# Residue replacements in an antibody Fv designed against barstar

The target is barstar, the barnase inhibitor.

Target sequence: MGIELELHSGRPRKGPSRTTLLRGSYAHGDALARALSALDRHGPGKLGWVDPYGDTMFNEQEAEVARQEVAVLVRNCSDEGQRAALLDLGVLLEACAATPGSYLWFMGD

Starting Fv, numbered sequentially along each chain: VH: QITLKESGPTLVKPTQTLTLTCTVSGFSVAKRIINWIRQPPGKALEWLGVINHNGMTEYNAAFMSRLTITKDNSKNQVVLTMNNMDPVDTATYYCARLATRGSGPRLDYWGQGTLVTVSS VL: DIQMTQSPSSLSASVGDRVTITCKASQDIDEDLAWYQQKPGKAPKLLIYDADDRYTGVPDRFSGSGYGTDFTFTISSLQPEDIATYFCQQSLELPFTFGQGTKLEIK

In silico complex, binder last:
């Protein structure tokens, strides 16, 4: 019941692959899923499309948009665990946005 | 067993509003992504729009002024509403599930389709 | 929108023949391409996704390849039950777009 994160140097074929893996984040999965579950059709456009029940990939442009959305969510988040998860996501989104050809992979449950 | 089934009128007069219901069994529309696609007779499939797990939608720009997709999680149903129907909208209408696990998105399960004829 | 162009629009082949259908995208779509089979009066059925991944239960005579803009779908040995129309579909971005289809007949 969580969303795990992996930053890849290129588009992973046939799902996440360690041959492209740059960085993984597996400690915040439950908190991230809870933080994103409050989003609906009126919330942030890019992050609302993260599928908690499947896989989602953002390229560098999508990651830049999502990074800006995360910044707003962090400012408005009072739960300490969820804020830590959002900050961790923000770091990975920033790395993806700054790395040409990279993808941030969201692995839902 | 996963099934999707489109239901609604098969004949609609020009200018009328079409309402189609996709009834889903074998999975929850609260947790999955449902697309609407149509196929005019003898022509290519046209993607109409999508609704995700939390009710967010995207529409094909060509139809967005007259297209609404909603869902009812308690009935496990997704509803397509299309205003101001015209004879060129005659097509078979499908709902289909978007699979995202493992890699890129793909439409893994489709309903049988329902032919909607728009004629005076 | 990304346009998908298939060729040929129709073809006729004998049982046992190798059949090749091509699909060209109007812009780079990486490997975000799926192939569907549609028999008369039936809904499309997913065969291949991510350009070269066979969907569960699909016989291994069906295969796909390609990256970028040029994609190929192959039936290695045509069977009588393969009479259908075949479509490609890009899944890189919305709106999803489909090729016009290739009608395959057994001569």
């Amino acid at each position: 019941m969580g969303i795990e994160l992996e930053l890849h140097s290129g588009r992973p074929r046939k799902g996440p692959s360690r041959t492209t893996l740059l960085r993984g984040s597996y400690a915040h999965g439950d908190a991230l899923a809870r933080a994103l579950s409050a989003l609906d059709r009126h919330g942030p456009g890019k992050l609302g499309w993260v599928d908690p029940y499947g896989d989602t990939m953002f390229n560098e442009q999508e990651a830049e948009v999502a990074r800006q959305e995360v910044a707003v969510l962090v400012r408005n988040c009072s739960d300490e665990g969820q804020r830590a998860a959002l900050l961790d996501l923000g770091v990975l989104l920033e790395a993806c946005a700054a790395t040409p050809g990279s993808y941030l992979w969201f692995m839902g449950d | 067993q996963i099934t999707l089934k489109e239901s609604g009128p098969t004949l609609v007069k020009p200018t009328q509003t079409l309402t189609l219901t996709c009834t889903v069994s074998g999975f929850s529309v609260a947790k999955r992504i449902i697309n609407w696609i149509r196929q005019p007779p003898g022509k290519a499939l046209e993607w109409l729009g999508v609704i995700n797990h939390n009710g967010m939608t995207e529409y094909n720009a060509a139809f967005m002024s007259r297209l609404t997709i909603t869902k009812d999680n308690s009935k496990n149903q997704v509803v397509l509403t299309m205003n101001n129907m015209d004879p060129v909208d005659t097509a078979t209408y499908y709902c289909a599930r978007l699979a995202t696990r493992g890699s890129g998105p793909r439409l893994d399960y489709w309903g049988q389709g329902t032919l909607v004829t728009v004629s005076s | 929108d990304i346009q998908m162009t298939q060729s040929p629009s129709s073809l006729s082949a004998s049982v046992g023949d190798r059949v090749t259908i091509t699909c060209k995208a109007s812009q780079d779509i990486d490997e975000d391409l799926a192939w569907y089979q549609q028999k008369p009066g039936k809904a499309p059925k997913l065969l291949i996704y991510d350009a070269d991944d066979r969907y569960t239960g699909v016989p291994d005579r069906f295969s796909g390849s390609g990256y970028g803009t040029d994609f190929t779908f192959t039936i290695s040995s045509l069977q009588p039950e393969d009479i259908a129309t075949y479509f490609c579909q890009q899944s890189l971005e919305l709106p999803f777009t489909f090729g016009q289809g290739t009608k395959l007949e057994i001569k």

Every gain, loss or retention of binding described here is judged by computation, and the structures are likewise predicted rather than measured.

Step 1. The replacement H:E58K reverses the charge of a glutamate resting against target Trp49 (H: and L: mark the binder's heavy and light chains, and unprefixed residues are the target's). The modelled interaction gets stronger, and the variant becomes the working design. H:Lys58 also lies against Trp49, and its positive charge may suit the electron-rich indole ring better than a carboxylate does.

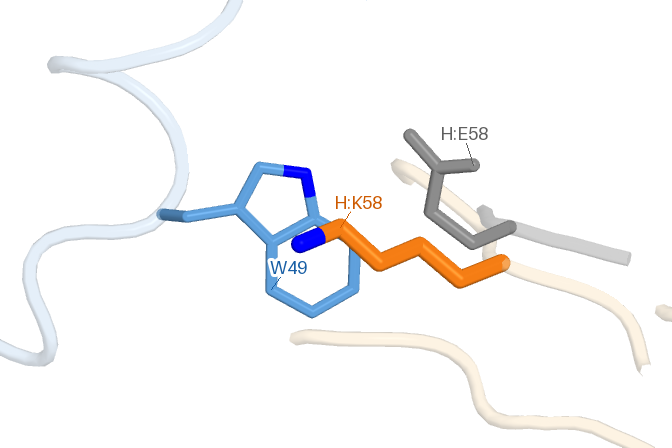
H:E58K beside Trp49, with the old side chain in gray, the new one in orange and the target in blue. Here and below, any dashes link polar atoms that lie close in one sampled model; the text follows the consensus of the predictions, so the two can differ.

Step 2. H:K31L, H:T57G and L:E31Q are made together. H:Lys31 lies against Tyr53, while H:Thr57 only grazes Trp49 and L:Glu31 skims Pro12, Arg13 and Lys14. Predicted affinity falls sharply, and the set is dropped. The variant cannot be placed reliably on the target, so its contacts offer no explanation.

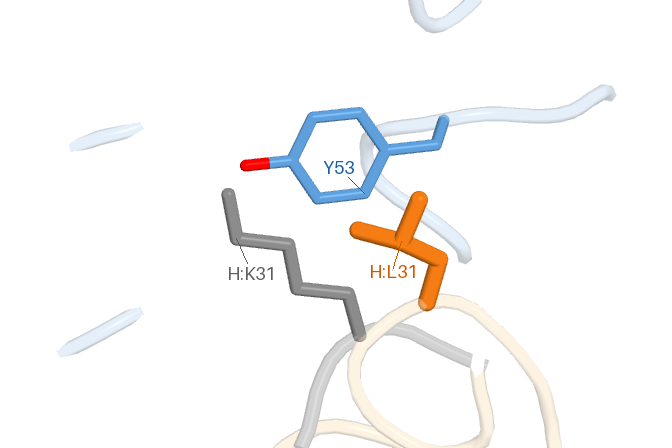
H:K31L with Tyr53.

Step 3. H:H53W enlarges a CDR-H2 histidine that sits against Pro52. The modelled interaction becomes much weaker, and the histidine stays. The tryptophan spreads along Trp49 through Tyr53, and L:Asp30 gains a hydrogen bond to Tyr103. However, H:Asn52 and H:Asn54 lose their hydrogen bonds to the Gly48 backbone, and H:Met56 leaves Gly45. In this setting, the larger ring seems to gain surface by displacing its neighbours.

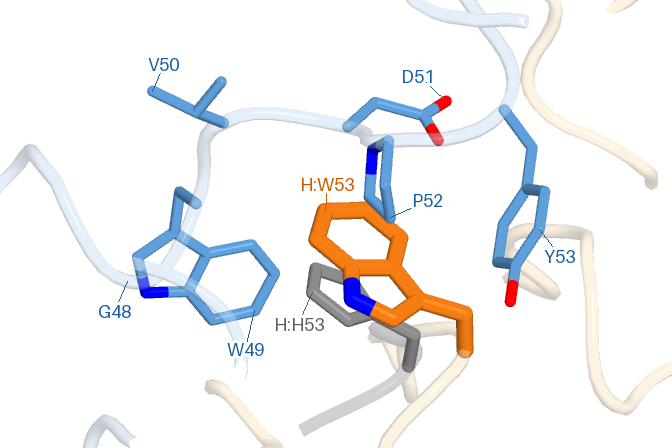
H:H53W with the target segment from Gly48 to Tyr53.

Step 4. H:K58I puts a branched hydrocarbon in place of the lysine on Trp49. This is expected to reduce affinity and is not kept. Isoleucine still touches Trp49, which suggests that hydrophobic contact is only part of what lysine supplies, and that its reach or charge also matters.

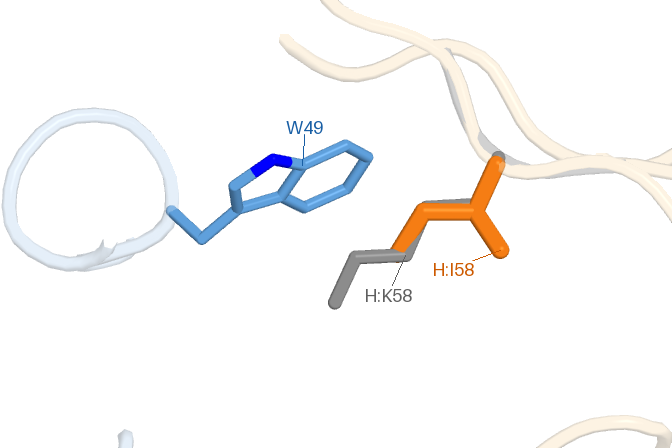
H:K58I next to Trp49.

Step 5. H:K31Q, H:G55Y and H:K58F alter, respectively, the lysine on Tyr53, a glycine that just reaches Arg41 and the lysine on Trp49. Computed binding is far weaker, so the working design stands. Each new side chain rests on the same partner, but H:Met56 parts from Arg41, and the hydrogen bonds from H:Asn54 to the Gly48 backbone and from H:Arg101 to the Gly108 backbone disappear. Added bulk or the loss of a flexible glycine may distort CDR-H2.

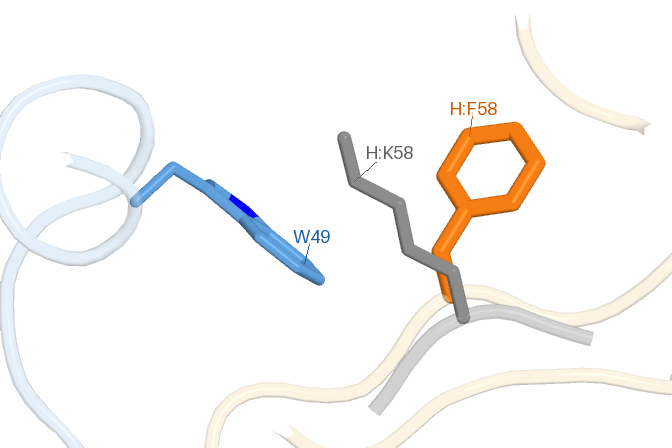
H:K58F next to Trp49.

Step 6. H:N52S shortens an asparagine that hydrogen-bonds to the Gly48 backbone and leans on Trp49. The predicted loss of affinity is large, and the asparagine is retained. No dependable bound arrangement emerges. Serine is probably too short to make the same contacts, pointing to H:Asn52 as an anchor for the loop.

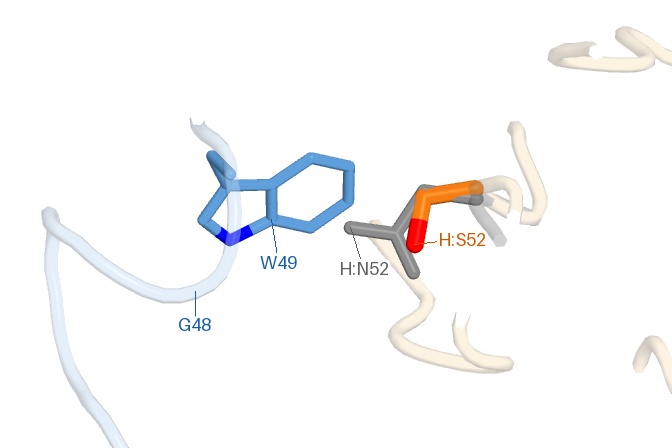
H:N52S with Gly48 and Trp49.

Step 7. The replacements are H:R32K, L:E31D and L:D32N. H:Arg32 brushes Tyr53, L:Glu31 skims Pro12 through Lys14, and L:Asp32 forms a salt bridge with Arg11. The modelled interaction gets weaker, and none is carried forward. L:Asp31 pairs with Arg11 and Arg13, L:Asn32 holds Arg11 by a hydrogen bond only, and H:Lys32 remains peripheral. The salt bridges from L:Asp30 to Arg11 and L:Asp52 to Lys14 are lost, so the new pairing apparently fails to repay what is given up.

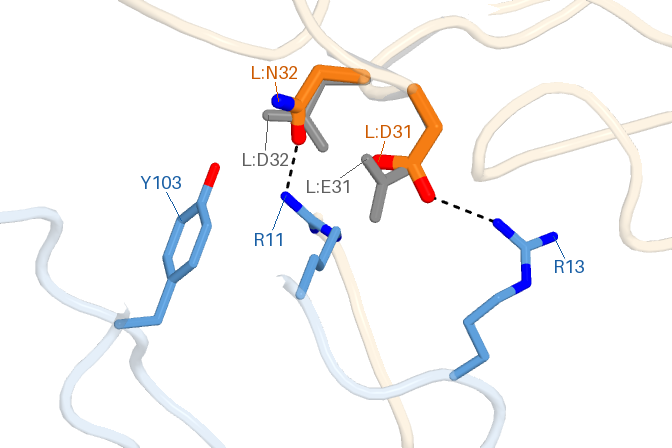
L:E31D and L:D32N with Arg11, Arg13 and Tyr103, the old binder superimposed on the new pose.

Step 8. H:I33Q, H:T100N and L:D53S are combined. H:Ile33 has marginal contact with Asp51, H:Thr100 hydrogen-bonds to Asp51 and the Asp55 backbone, and L:Asp53 forms a salt bridge with Lys14. The set is expected to enhance affinity and enters the working design. H:Gln33 now hydrogen-bonds to Asp51, while L:Ser53 holds Lys14 through a hydrogen bond. H:Asn100 keeps the threonine's bonds, adding contact with Gly54 and a backbone-to-backbone bond with Asp55. A better polar fit to this acidic stretch is plausible, though the individual effects cannot be separated.

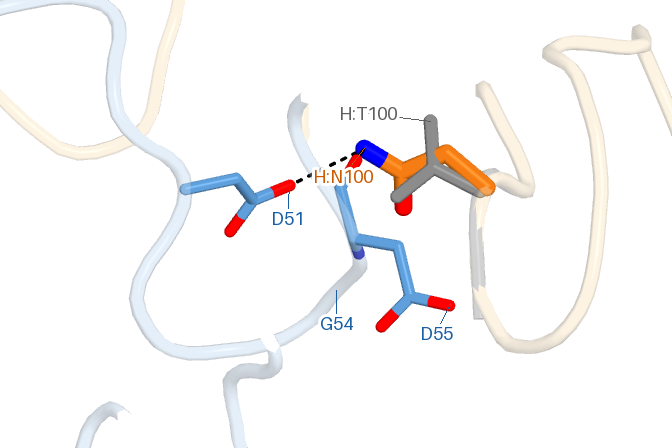
H:T100N with Asp51, Gly54 and Asp55.

Step 9. H:H53W, H:N54R and H:T57Y change the histidine on Pro52, the asparagine bonded to the Gly48 backbone and the threonine at the edge of Trp49. Predicted affinity is about the same, and the working design is left as it is. H:Trp53 again covers Trp49 through Tyr53, H:Arg54 hydrogen-bonds to the backbones of Leu36, Leu39 and Gly48, and H:Tyr57 hardly engages the target. The arginine's reach may offset the cost of tryptophan seen in step 3, although other positions also differ.

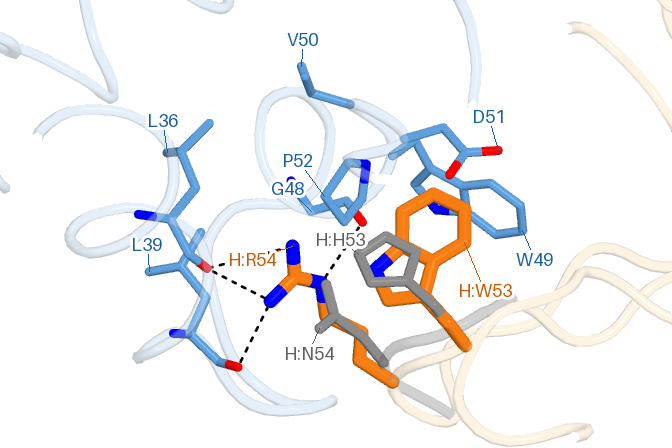
H:N54R and H:H53W with Leu36, Leu39 and Gly48 through Pro52.

Step 10. H:H53W is joined by H:N100R and H:R101P. H:His53 touches Pro52, H:Asn100 engages Asp51, Gly54 and Asp55, and H:Arg101 bonds to the Gly108 backbone while resting on Asp109. The modelled interaction weakens greatly, and the variant is discarded. Its placement is too uncertain to assign contacts. Proline may restrict CDR-H3 unfavourably, but either of the other replacements could contribute.

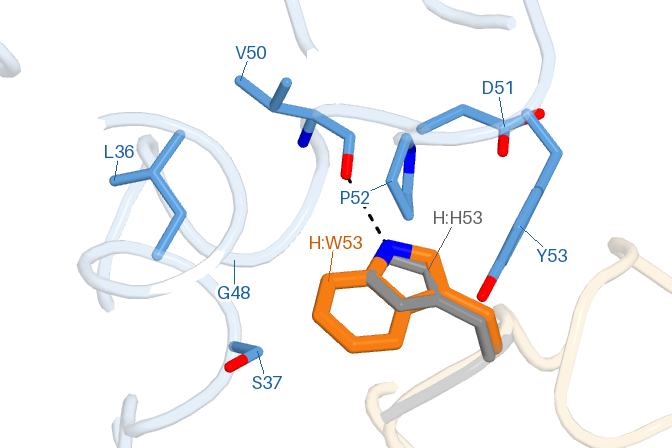
H:H53W with Leu36, Ser37, Gly48 and Val50 through Tyr53.

Step 11. H:K58W, H:N100T and L:E31Y replace the lysine on Trp49, the asparagine at Asp51, Gly54 and Asp55, and a glutamate now salt-bridged to Arg13. A large drop in affinity is predicted, leaving the working design unchanged. H:Trp58 meets Gly48 and Trp49, H:Thr100 keeps the hydrogen bonds but not the Gly54 contact, and L:Tyr31 lies along Arg11 and Arg13. The binder shifts, separating H:Gln33 from Asp51, H:Asn52 from Trp49 and H:Asn54 from Gly48. New packing by H:His53 and H:Met56 apparently does not compensate.

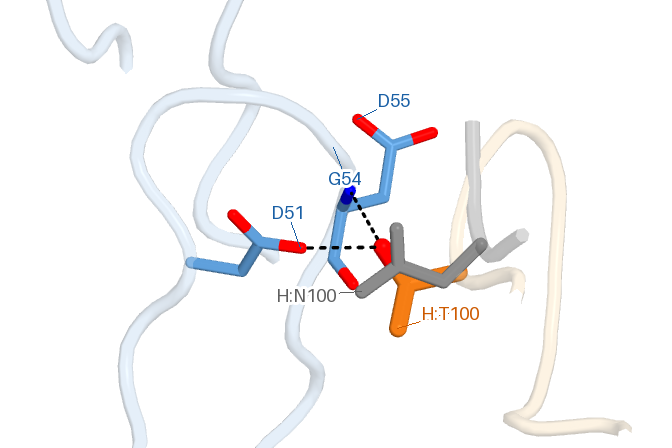
H:N100T with Asp51, Gly54 and Asp55.

Step 12. H:N52Y, L:D30W and L:D52G exchange the asparagine at Gly48 and Trp49 and the aspartates paired with Arg11 and Lys14, respectively. Modelled binding is much weaker, and all are rejected. No trustworthy complex is obtained. Crowding at H:52 and the removal of negative charge facing the basic loop are both possible causes.

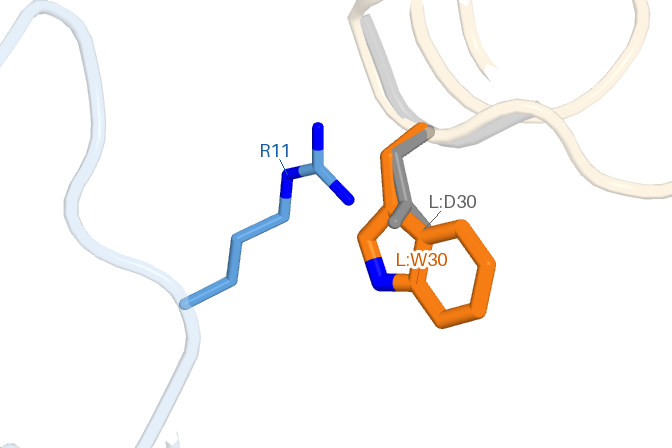
L:D30W with Arg11, the variant superimposed on the earlier design's pose.

Step 13. H:H53M, H:K58R and H:R101N act on the histidine at Pro52, the lysine at Trp49 and the arginine at Gly108 and Asp109. They are expected to reduce affinity severely and are not adopted. The bound geometry is unresolved, so it remains unclear which replacement is responsible, or whether arginine alone could serve at H:58.

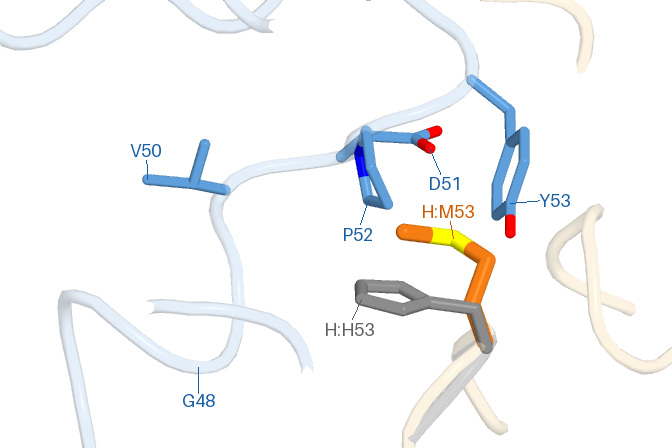
H:H53M with Gly48 and Val50 through Tyr53, the variant overlaid on the earlier design's pose.

Step 14. H:R101Y alone replaces the arginine that bonds to the Gly108 backbone and contacts Asp109. The modelled interaction gets weaker, so arginine remains. Tyrosine settles against Gly54 instead of reaching the target's acidic C-terminus. A long, positively charged hydrogen-bond donor probably suits this region better than an aromatic ring.

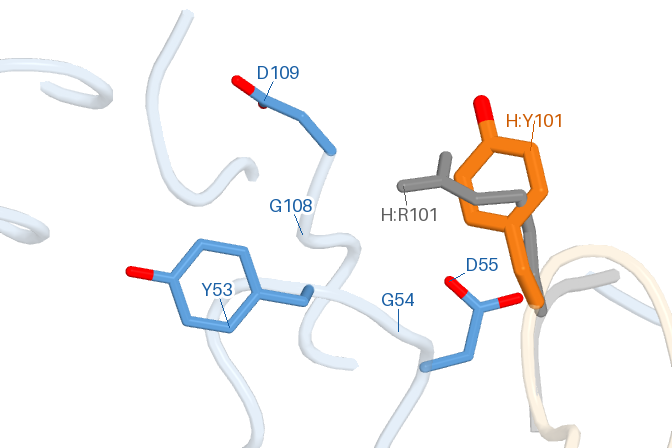
H:R101Y with Tyr53, Gly54, Asp55, Gly108 and Asp109.

Step 15. H:H53W and H:N54R are made with H:P105S. The histidine contacts Pro52, the asparagine bonds to the Gly48 backbone, and the proline has no persistent target contact. Predicted affinity rises, and this becomes the working design. H:Trp53 spans Trp49 through Tyr53, and H:Arg54 bonds to the Leu36, Leu39 and Gly48 backbones. H:Ser105 has no lasting partner, but its loop gains contacts: H:Asn100 bonds to the Tyr53 backbone, H:Arg101 meets Gly54, and the H:Ser103 backbone bonds to Arg11. Meanwhile, H:Gln33 and H:Asn100 release Asp51, and H:Met56 leaves Gly45. Removing proline may let CDR-H3 settle more favourably, although this variant also differs from that of step 9 in keeping H:Thr57.

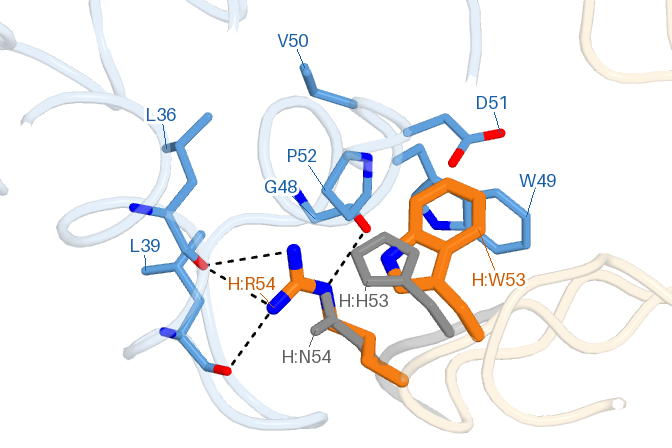
H:N54R and H:H53W beside Leu36, Leu39 and Gly48 through Pro52.

Step 16. H:K31H, H:R54I and H:R101S are introduced. H:Lys31 rests on Tyr53, and H:Arg54 bonds to the Leu36, Leu39 and Gly48 backbones. H:Arg101 now bonds to the Tyr53 and Gly108 backbones, touches Gly54 and forms a salt bridge with Asp55. The computed interaction weakens, and the set is dropped. H:His31 keeps the Tyr53 contact, H:Ile54 lies against Leu39, Asp40 and Gly48, and H:Ser101 scarcely reaches Asp55. H:Asn100 regains Asp51, but it and H:Trp53 lose Tyr53. The missing polar contacts of the arginines are a likely cause.

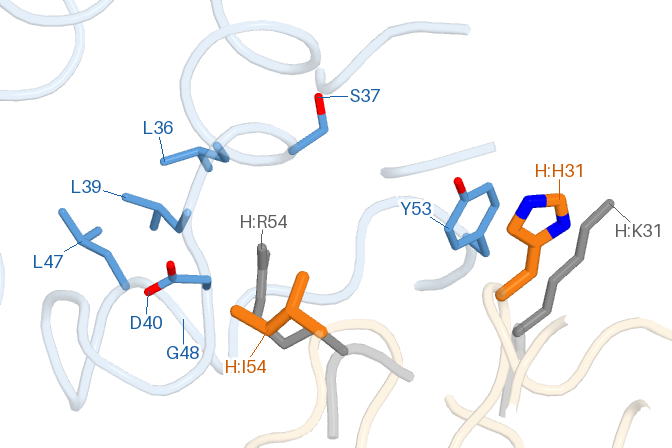
H:R54I and H:K31H with Leu36, Ser37, Leu39, Asp40, Leu47, Gly48 and Tyr53.

Step 17. H:K58M, H:N100S and H:G104S are combined. H:Lys58 lies on Trp49 near the similarly charged Lys46, H:Asn100 engages Tyr53 through Asp55, and H:Gly104 grazes Arg11. Affinity is expected to decline, and the working design stands. H:Met58 still touches Trp49, H:Ser100 retains only the backbone bond with Asp55, and H:Ser104 stays marginal. Any relief of repulsion from Lys46 seems outweighed by losing the asparagine's contacts, the charge beside Trp49, or both.

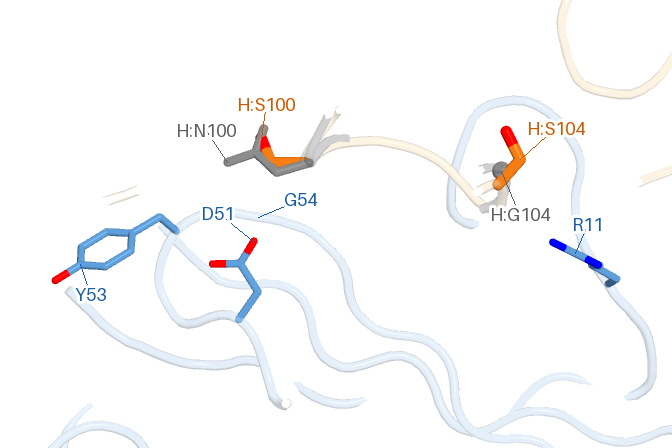
H:N100S and H:G104S with Arg11, Asp51, Tyr53 and Gly54.

Step 18. H:N52F, H:M56I and H:T57F replace the asparagine at Gly48 and Trp49, the methionine lying across Arg41, Gly48 and Trp49, and the threonine bordering Trp49. The modelled interaction gets far weaker, and the variant is set aside. No reliable binding mode is found. Phenylalanine cannot supply the asparagine's hydrogen bond, a likely factor given step 6, though the other replacements may add to the loss.

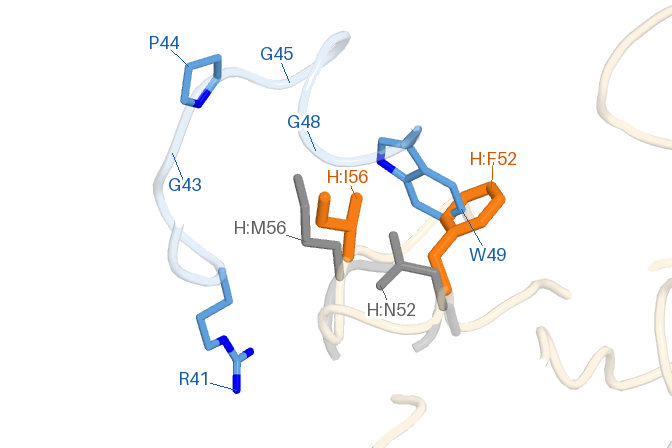
H:M56I and H:N52F with Arg41, Gly43 through Gly45, Gly48 and Trp49, the variant overlaid on the earlier design's pose.

The best design overall is that of step 15, carrying H:I33Q, H:H53W, H:N54R, H:E58K, H:T100N, H:P105S and L:D53S. Its predicted binding is far stronger than that of the starting Fv, and its interface is modelled with confidence.

Final sequence: VH: QITLKESGPTLVKPTQTLTLTCTVSGFSVAKRQINWIRQPPGKALEWLGVINWRGMTKYNAAFMSRLTITKDNSKNQVVLTMNNMDPVDTATYYCARLANRGSGSRLDYWGQGTLVTVSS VL: DIQMTQSPSSLSASVGDRVTITCKASQDIDEDLAWYQQKPGKAPKLLIYDADSRYTGVPDRFSGSGYGTDFTFTISSLQPEDIATYFCQQSLELPFTFGQGTKLEIK

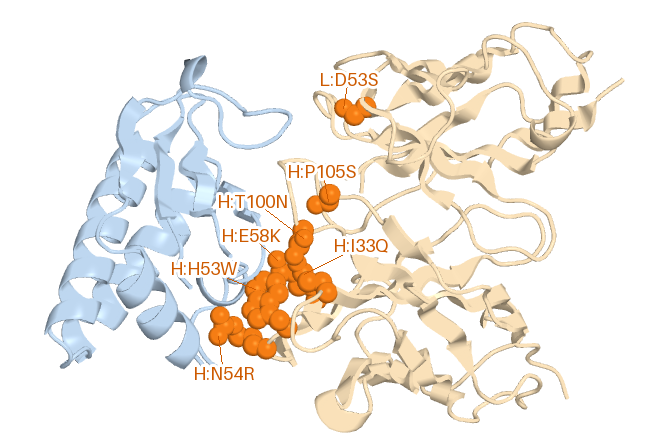
The whole final complex, with the target in pale blue, the binder in pale orange and side chains that differ from the start as orange spheres.

Against this target, the predictions favor a CDR-H2 that combines hydrogen bonds to the target backbone with packing around Trp49. H:52 calls for asparagine, as every variant lacking it fares much worse. Lysine is preferred over glutamate or isoleucine at H:58, while H:Gln33, H:Val50 and H:Met56 complete the contact with Trp49. Tryptophan at H:53 is costly alone and is accommodated only in designs that also have arginine at H:54, a long donor reaching the Leu36, Leu39 and Gly48 backbones.

In CDR-H3, the predictions favor asparagine at H:100 and arginine at H:101 to engage Tyr53 through Asp55 and the C-terminus, possibly helped by serine at H:105. The light chain meets the basic Arg11 to Lys14 loop with aspartates at L:32 and L:52 and a small polar residue at L:53. Changes to avoid are those that break the hydrogen bonds to Gly48 or remove H:Arg101. Combined replacements also argue, less directly, against aromatic bulk at H:55 or H:58 and against stripping the light chain of its acidic residues.